# A helical minibinder against a phage tail terminator

The target, a tail terminator from an unclassified Emalynvirus (possibly a single domain of it): MFGVDPDPPAYPDGLALLVSLLTYRNPGLSVSEDAPRQRPEKYVRIEHLGGVEGPSGAFITPAFALQCYAMNTGDARRTCDDLLRQIKAAQFTHWDGVQIRAWETASLPHPFPDPAVSDRRRWQFAGSLGLSNL

The starting binder, 79 residues long: MSELEKLEEMFKKLEKAAENEDFKESLKIGGELSKELSEQMRKTKDEELREQYFALLLRVFDVVGDVVEEMREKKRASQ

Predicted complex (target, then binder):
Amino acid sequence: MFGVDPDPPAYPDGLALLVSLLTYRNPGLSVSEDAPRQRPEKYVRIEHLGGVEGPSGAFITPAFALQCYAMNTGDARRTCDDLLRQIKAAQFTHWDGVQIRAWETASLPHPFPDPAVSDRRRWQFAGSLGLSNL
Amino acid sequence: MSELEKLEEMFKKLEKAAENEDFKESLKIGGELSKELSEQMRKTKDEELREQYFALLLRVFDVVGDVVEEMREKKRASQ
């Protein structure tokens, strides 16, 4: 175990947190920032959209878009709905040493075709997630 | 008593607080319980035990999620 670091702690990594949480909750589902090189039938990309920092850096509120690809519209929509529900259920709990605070939906799941990926349907939802290292 | 059994007892307290609609206590217990479960999952080297901690954590998510939904419902009804 490392001793006390005189620098302030690093910000929580919200992207890594969401990847870890959603992967644990959905065994076999590919969840990542970058699209997998070998694209499975169903996969999820999480795009970091920035966010804001609270006073003193005690917590952050990063923003994300979650893009759910599947072979048909129903599966893509259901994946979005399931992931949104899972993120909301984790509010005010802890995961992997990070306190999860409020999720705020910016856009509900909606169709969002990817013209570069013609053999998949894509649905997206987006929002921001409060996080603290406390 | 084992650490898992201790955390299961804490879960029963969470369920009781939620049943009593004690939202502040529910969120307090849920936060503390999820924190300890997440920590135990990181620390344990036994995969079977880690899965048991995770299963309990999912139950915590379910209860806390219901509490948050109830809080939002009551807030809307009071407007």

The site on the target combined helical residues (L21, Y24, R25 and K88 to A90) with a strand running from F92 to W95, flanked by loop residues Q91 and D96. The binder's helix 2 followed the strand toward D96, while its helix 3 presented a row of hydrophobic side chains. All structures and outcomes here came from computation, not experiment.

Each trial mutated the template, meaning the best binder found up to that point.

## The face of binder helix 3

Trial 1 combined F54W and L58E. F54 had rested against the target's Y24, R25 and W95, and L58 against R25. The variant ranked far lower, with no reliable placement on the target. Glutamate might in principle pair with arginine, but leucine may have been needed to cover R25's hydrocarbon stem. The larger ring could also have contributed.

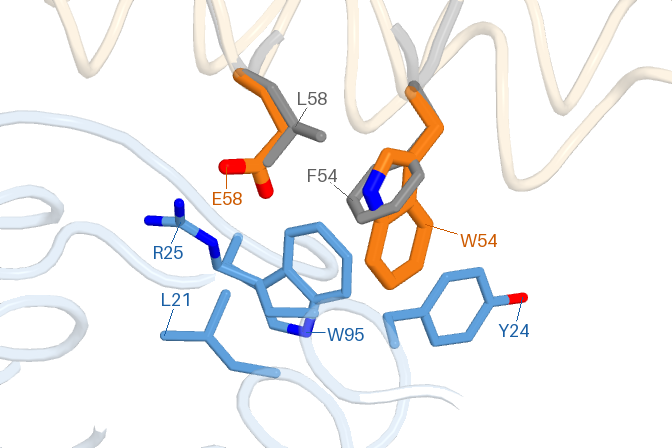
F54W and L58E overlaid on the template's pose near target L21, Y24, R25 and W95, with old side chains gray, new ones orange and target residues blue. Throughout, dashed lines are the polar contacts of just the one model drawn; the text follows the consensus of the predictions, so the two can differ.

Trial 2 made F61L and V68A. F61 had reached target L21, R25, A89, A90 and T93, and V68 had touched F92. Predicted affinity fell sharply, and the binding geometry became uncertain. Both replacements were smaller, so they probably left nonpolar surface uncovered.

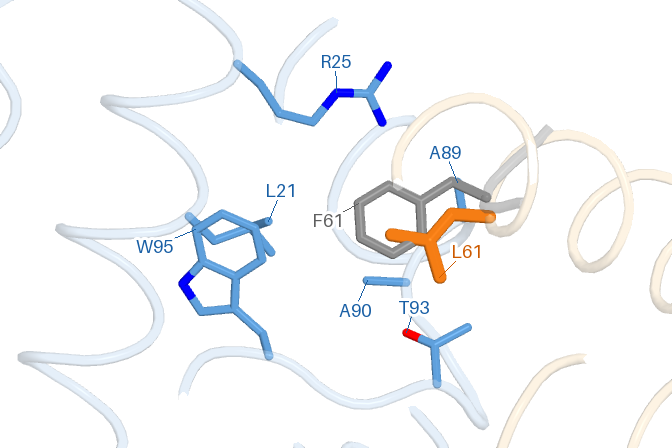
F61L overlaid on the template's pose among target L21, R25, A89, A90, T93 and W95.

Trial 3 introduced K35Y and V64N, where lysine had contacted target H94 and valine T93. This was a better predicted binder and became the template. Y35 kept H94 and reached L134, although binder S34 stopped packing against H94. N64 retained T93 and hydrogen-bonded to the backbone of A89 and Q91. An amide suits exposed backbone groups, which valine's side chain cannot satisfy, but either mutation could have supplied the gain.

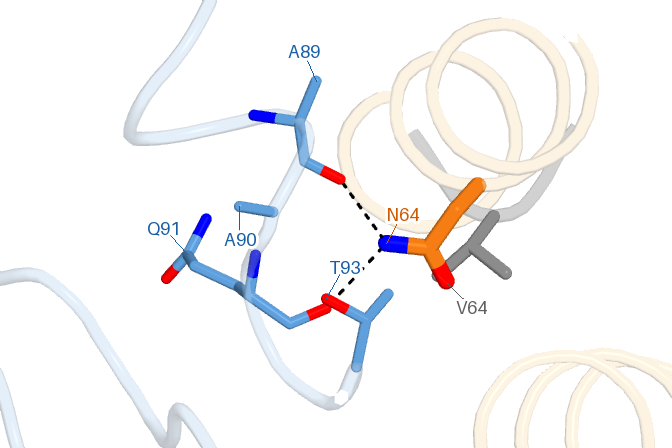
V64N beside target A89, A90, Q91 and T93.

## Around target Y24, W95 and D96

In trial 4, the mutations were R42Q and F54Y. R42 had formed a salt bridge and a backbone hydrogen bond with target D96, and F54 had lain against Y24, R25 and W95. The variant ranked far lower and found no dependable pose. Glutamine gave up the charge pairing, while tyrosine may have pushed a hydroxyl into a poorly hydrated spot.

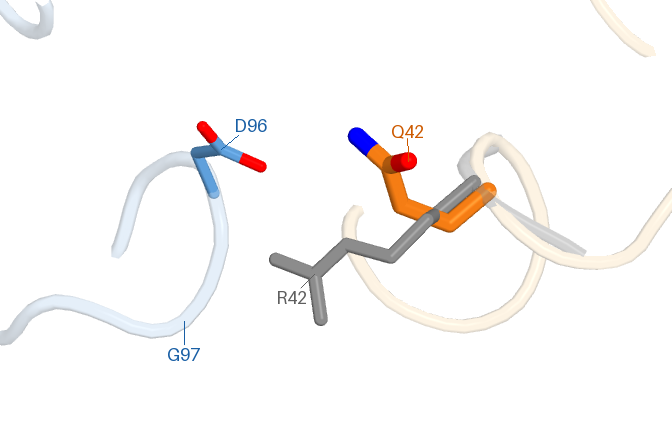
R42Q overlaid on the template's pose near target D96 and G97.

Trial 5 paired L27F, at a leucine touching target F92, with F61V, at the ring lying among L21, R25, A90 and T93. The result was a much poorer predicted binder, without a credible docked structure. Valine likely could not span the ring's footprint, and the added bulk at 27 may not have fitted.

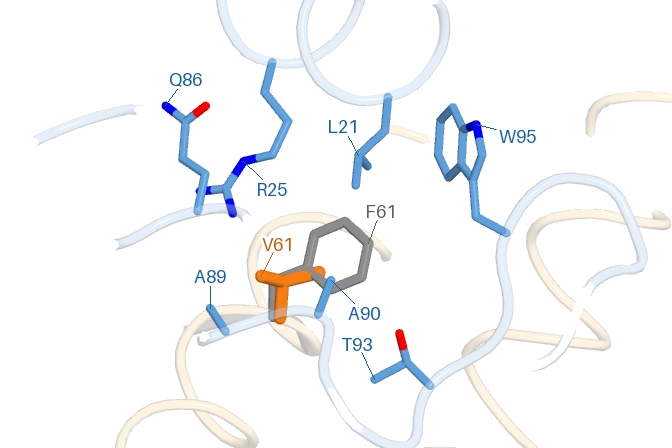
F61V overlaid on the template's pose amid target L21, R25, Q86, A89, A90, T93 and W95.

Y35M and F54Q came together in trial 6. Y35 had contacted target H94 and L134, and F54 the patch of Y24, R25 and W95. Predicted affinity dropped steeply, and no trustworthy complex emerged. Both aromatic rings were gone, and flexible, polar glutamine seemed an especially weak match for the target's ring surfaces.

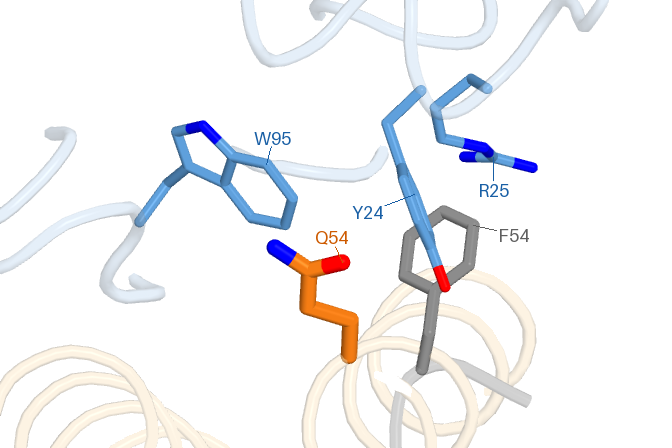
F54Q near target Y24, R25 and W95.

Trial 7 tested F54W with R72K. F54 had occupied that same patch, and R72 had hydrogen-bonded to target Q91. The variant ranked far higher and took over as the template. W54 met the same partners, plausibly covering them more fully with its broader ring, whereas K72 only grazed Q91 and W103. That pointed to tryptophan as the source of the gain, without proving it, and made L58E the likelier cause of trial 1's loss.

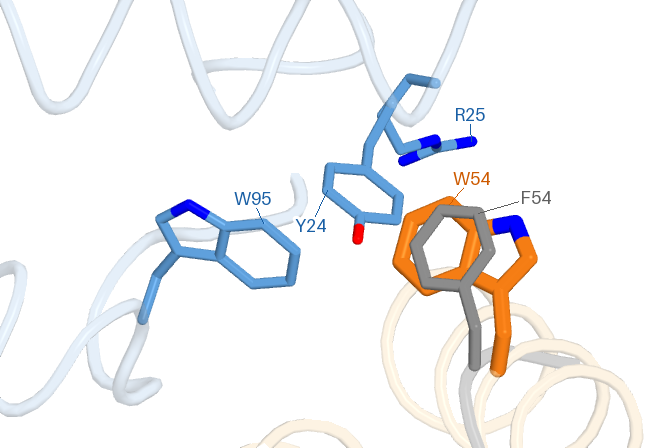
F54W against target Y24, R25 and W95.

## Along target F92 and T93

Trial 8 made L27M and S34L. L27 had leaned on target F92, while S34 had touched T93 and hydrogen-bonded to the backbone of H94. This much poorer predicted binder could not be placed with confidence. Leucine lacks serine's hydroxyl and may have been too large so close to the strand, though the methionine's effect was not separated.

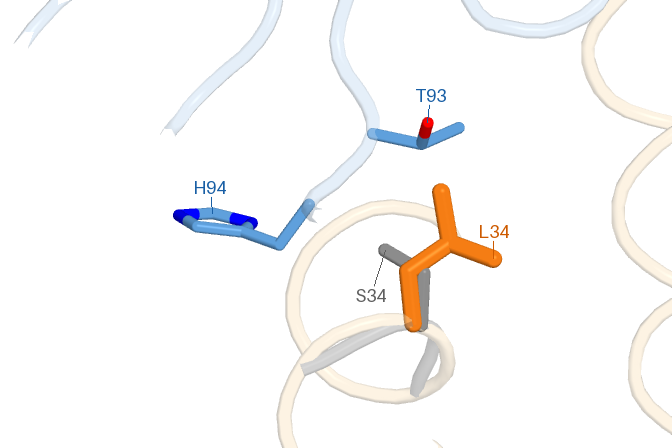
S34L overlaid on the template's pose beside target T93 and H94.

Trial 9 combined N64G and V68I. N64 had bonded to the target backbone at A89 and Q91 and touched T93, and V68 had contacted Q91 and F92. The pair ranked far lower, leaving the pose unresolved. Glycine removed the amide and tends to destabilize helices, which seemed a greater disturbance than isoleucine's extra carbon.

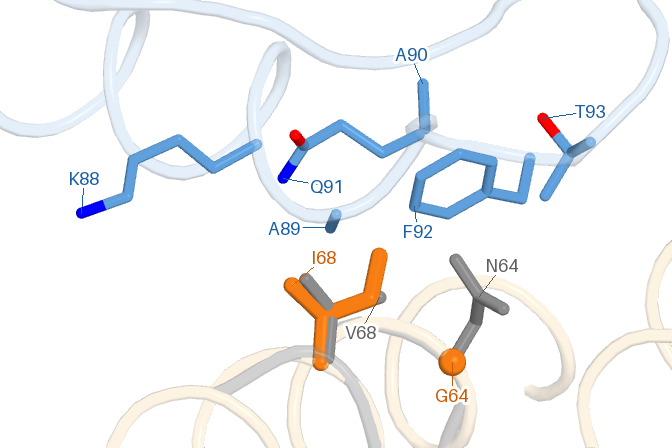
V68I and N64G overlaid on the template's pose along target K88 to T93.

In trial 10, L27M altered the contact with target F92, and N64E replaced the amide bonded to A89 and Q91. Predicted affinity fell a long way, with no convincing binding mode. Charged glutamate cannot donate hydrogen bonds and would probably be repelled by backbone carbonyls. L27M, shared with trial 8, also remained suspect.

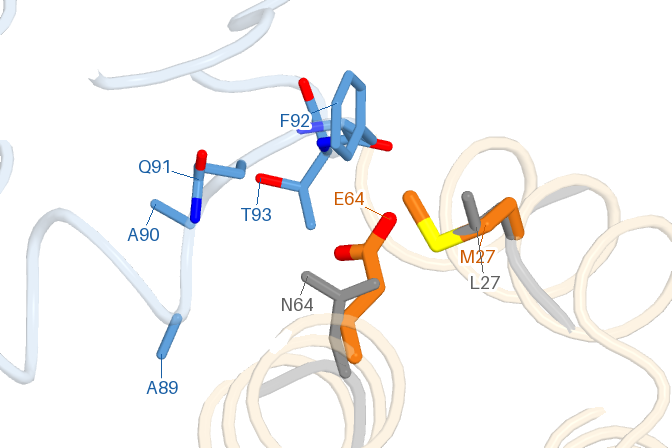
N64E and L27M overlaid on the template's pose near target A89 to T93.

## Target H94 and the rim

Trial 11 introduced Y35L and K72Q. Y35 had touched target H94 and L134, and K72 had skimmed Q91 and W103. Predicted affinity rose, and both mutations were carried into the template. L35 kept only H94, Q72 just brushed Q91, and a salt bridge between binder E69 and target K88 disappeared. The contacts did not explain the gain, though they suggested that reaching L134 was dispensable.

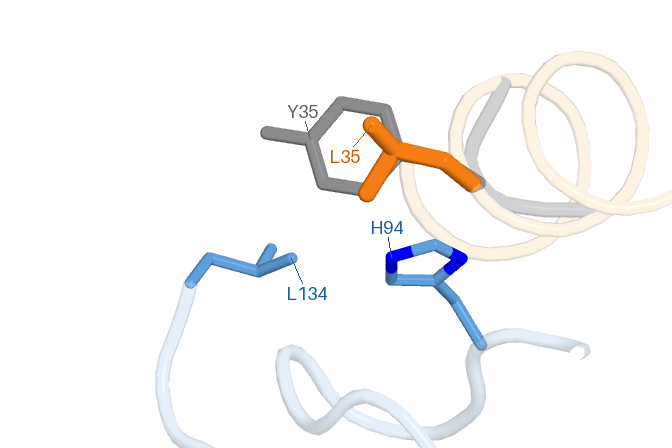
Y35L near target H94 and L134.

Trial 12 made L35M and G65M, where leucine had rested on target H94 and glycine had scarcely met A89. The variant ranked far lower. Yet M35 reached H94 and L134, M65 contacted R85, K88 and A89, and binder F61 gained A89. N64, however, lost its contact with T93. A long side chain at 65 may have wedged helix 3 out of its preferred position, although methionine at 35 had also featured in trial 6's decline.

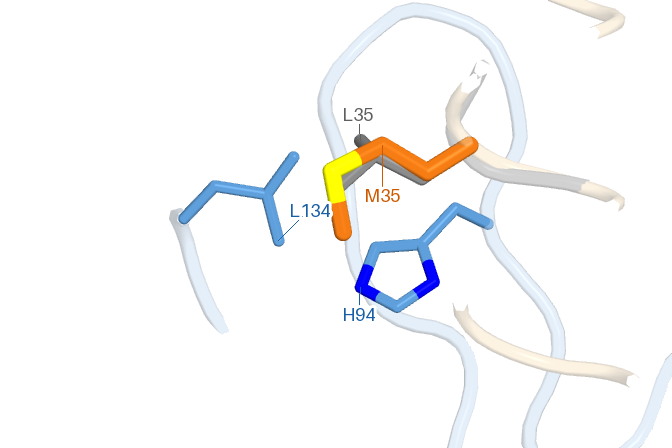
L35M near target H94 and L134.

## The core and its neighbors

Trial 13 restored two starting residues through W54F and N64V. W54 had covered target Y24, R25 and W95, and N64 had bonded to A89 and Q91. The outcome was a far poorer predicted binder with no settled pose. Since both residues had served in the starting complex, the loss probably reflected surrendered ring surface and hydrogen bonds rather than a clash.

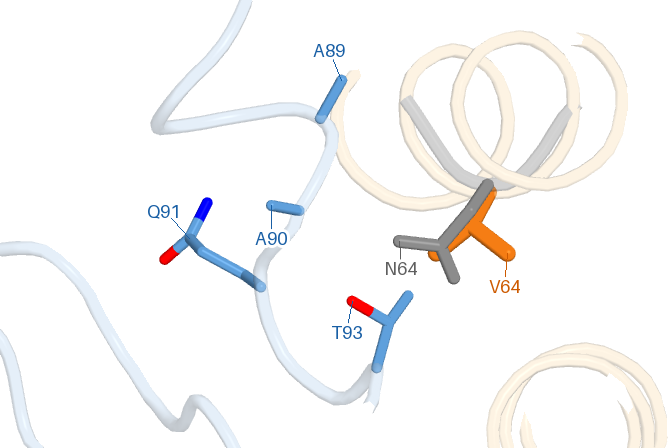
N64V overlaid on the template's pose beside target A89, A90, Q91 and T93.

Trial 14 paired G31I with F61I. The backbone of G31 had hydrogen-bonded to target H94, and F61 had sat among L21, R25, A90 and T93. Predicted affinity plunged, and the docking was unreliable. A branched side chain at 31 could have blocked close approach to the strand, while isoleucine, like leucine and valine, probably underfilled the space at 61.

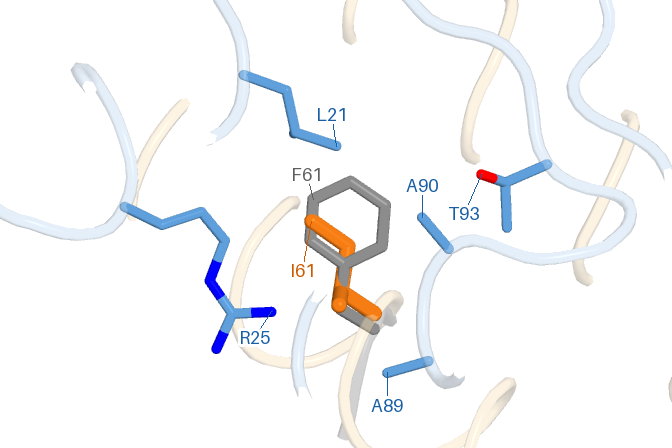
F61I overlaid on the template's pose among target L21, R25, A89, A90 and T93.

Trial 15 brought N64W and V68H to the positions facing the target's A89 and Q91 backbone and its F92 ring. The variant ranked far lower, with no well-defined complex. Two rings on successive helical turns likely crowded a stretch that compact side chains had fitted.

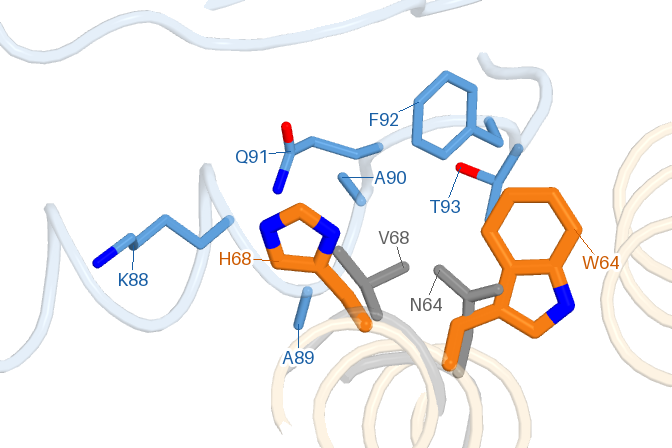
N64W and V68H overlaid on the template's pose along target K88 to T93.

In trial 16, W54E replaced the ring on target Y24, R25 and W95, and F61Y modified the one on L21, R25, A90 and T93. This was a much poorer predicted binder, and its position was indeterminate. Glutamate traded broad packing for a charge that nearby R25 apparently could not make worthwhile. Tyrosine's hydroxyl may also have been costly to bury.

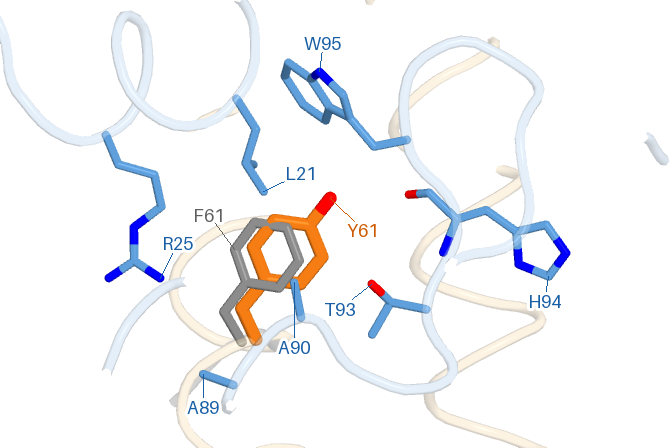
F61Y overlaid on the template's pose amid target L21, R25, A89, A90, T93, H94 and W95.

Trial 17 made L35I and R50K. L35 had contacted target H94, and R50 had only grazed Y24. The variant ranked lower. Both new residues kept those contacts, but binder G31 lost its hydrogen bond to H94 and binder M41 its contact with W95. Isoleucine branches next to the backbone and may have nudged helix 2 away from the strand.

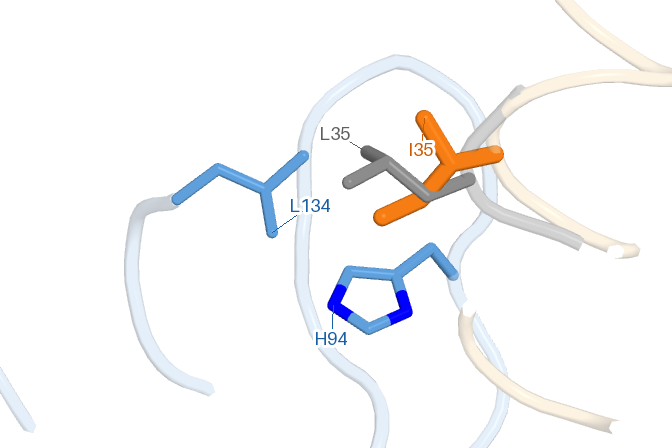
L35I near target H94 and L134.

Trial 18 combined L57I, at a leucine lying against target W95, with N64V, at the amide bonded to A89 and Q91. Predicted affinity fell heavily, and no pose was well supported. Losing those hydrogen bonds was a plausible cause, as in trial 13, though isoleucine's different shape could also have disturbed the fit against W95.

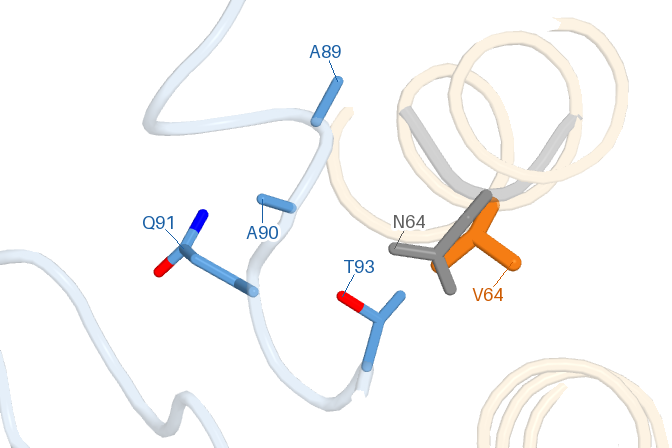
N64V overlaid on the template's pose near target A89, A90, Q91 and T93.

## The assembled interface

The best design came from trial 11 and carried K35L, F54W, V64N and R72Q. It ranked far higher than the starting binder, and its interface was predicted with confidence.

Its sequence: MSELEKLEEMFKKLEKAAENEDFKESLKIGGELSLELSEQMRKTKDEELREQYWALLLRVFDVNGDVVEEMQEKKRASQ

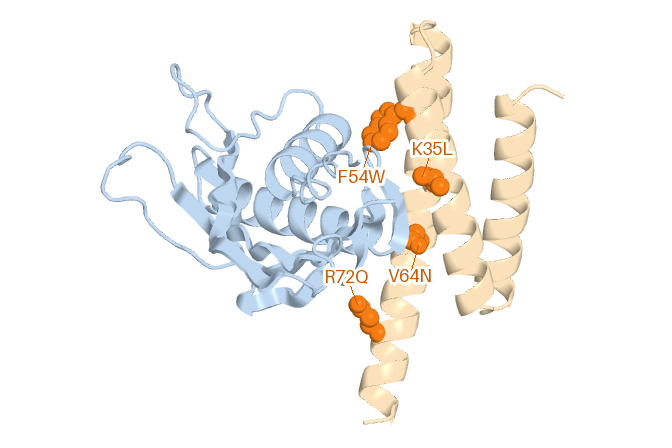
The whole final complex, with the target pale blue, the binder pale orange and side chains that differ from the start as orange spheres.

Because mutations came in pairs, the preferences at individual positions remained inferences. The predictions favored an aromatic core: tryptophan at binder position 54 over target Y24, R25 and W95, and phenylalanine at 61 over L21, R25, A90 and T93. Binder M41, L57 and L58 surrounded this core with nonpolar contacts, while L27 and V68 covered target F92.

Along the target's strand and the residues just before it, the predictions favored compact side chains and hydrogen bonding. Binder N64 engaged the backbone of A89 and Q91, G31 and S34 bonded to H94, and L35 lay against that histidine. Every variant that replaced N64 ranked far lower.

The predictions disfavored variants with polar side chains at binder position 54, glutamate at 58, smaller aliphatic residues or tyrosine at 61, or added bulk at 31, 34, 64 or 65. Extra contacts at the rim did not ensure higher predicted affinity, and seemed to matter less than a filled core and satisfied backbone groups.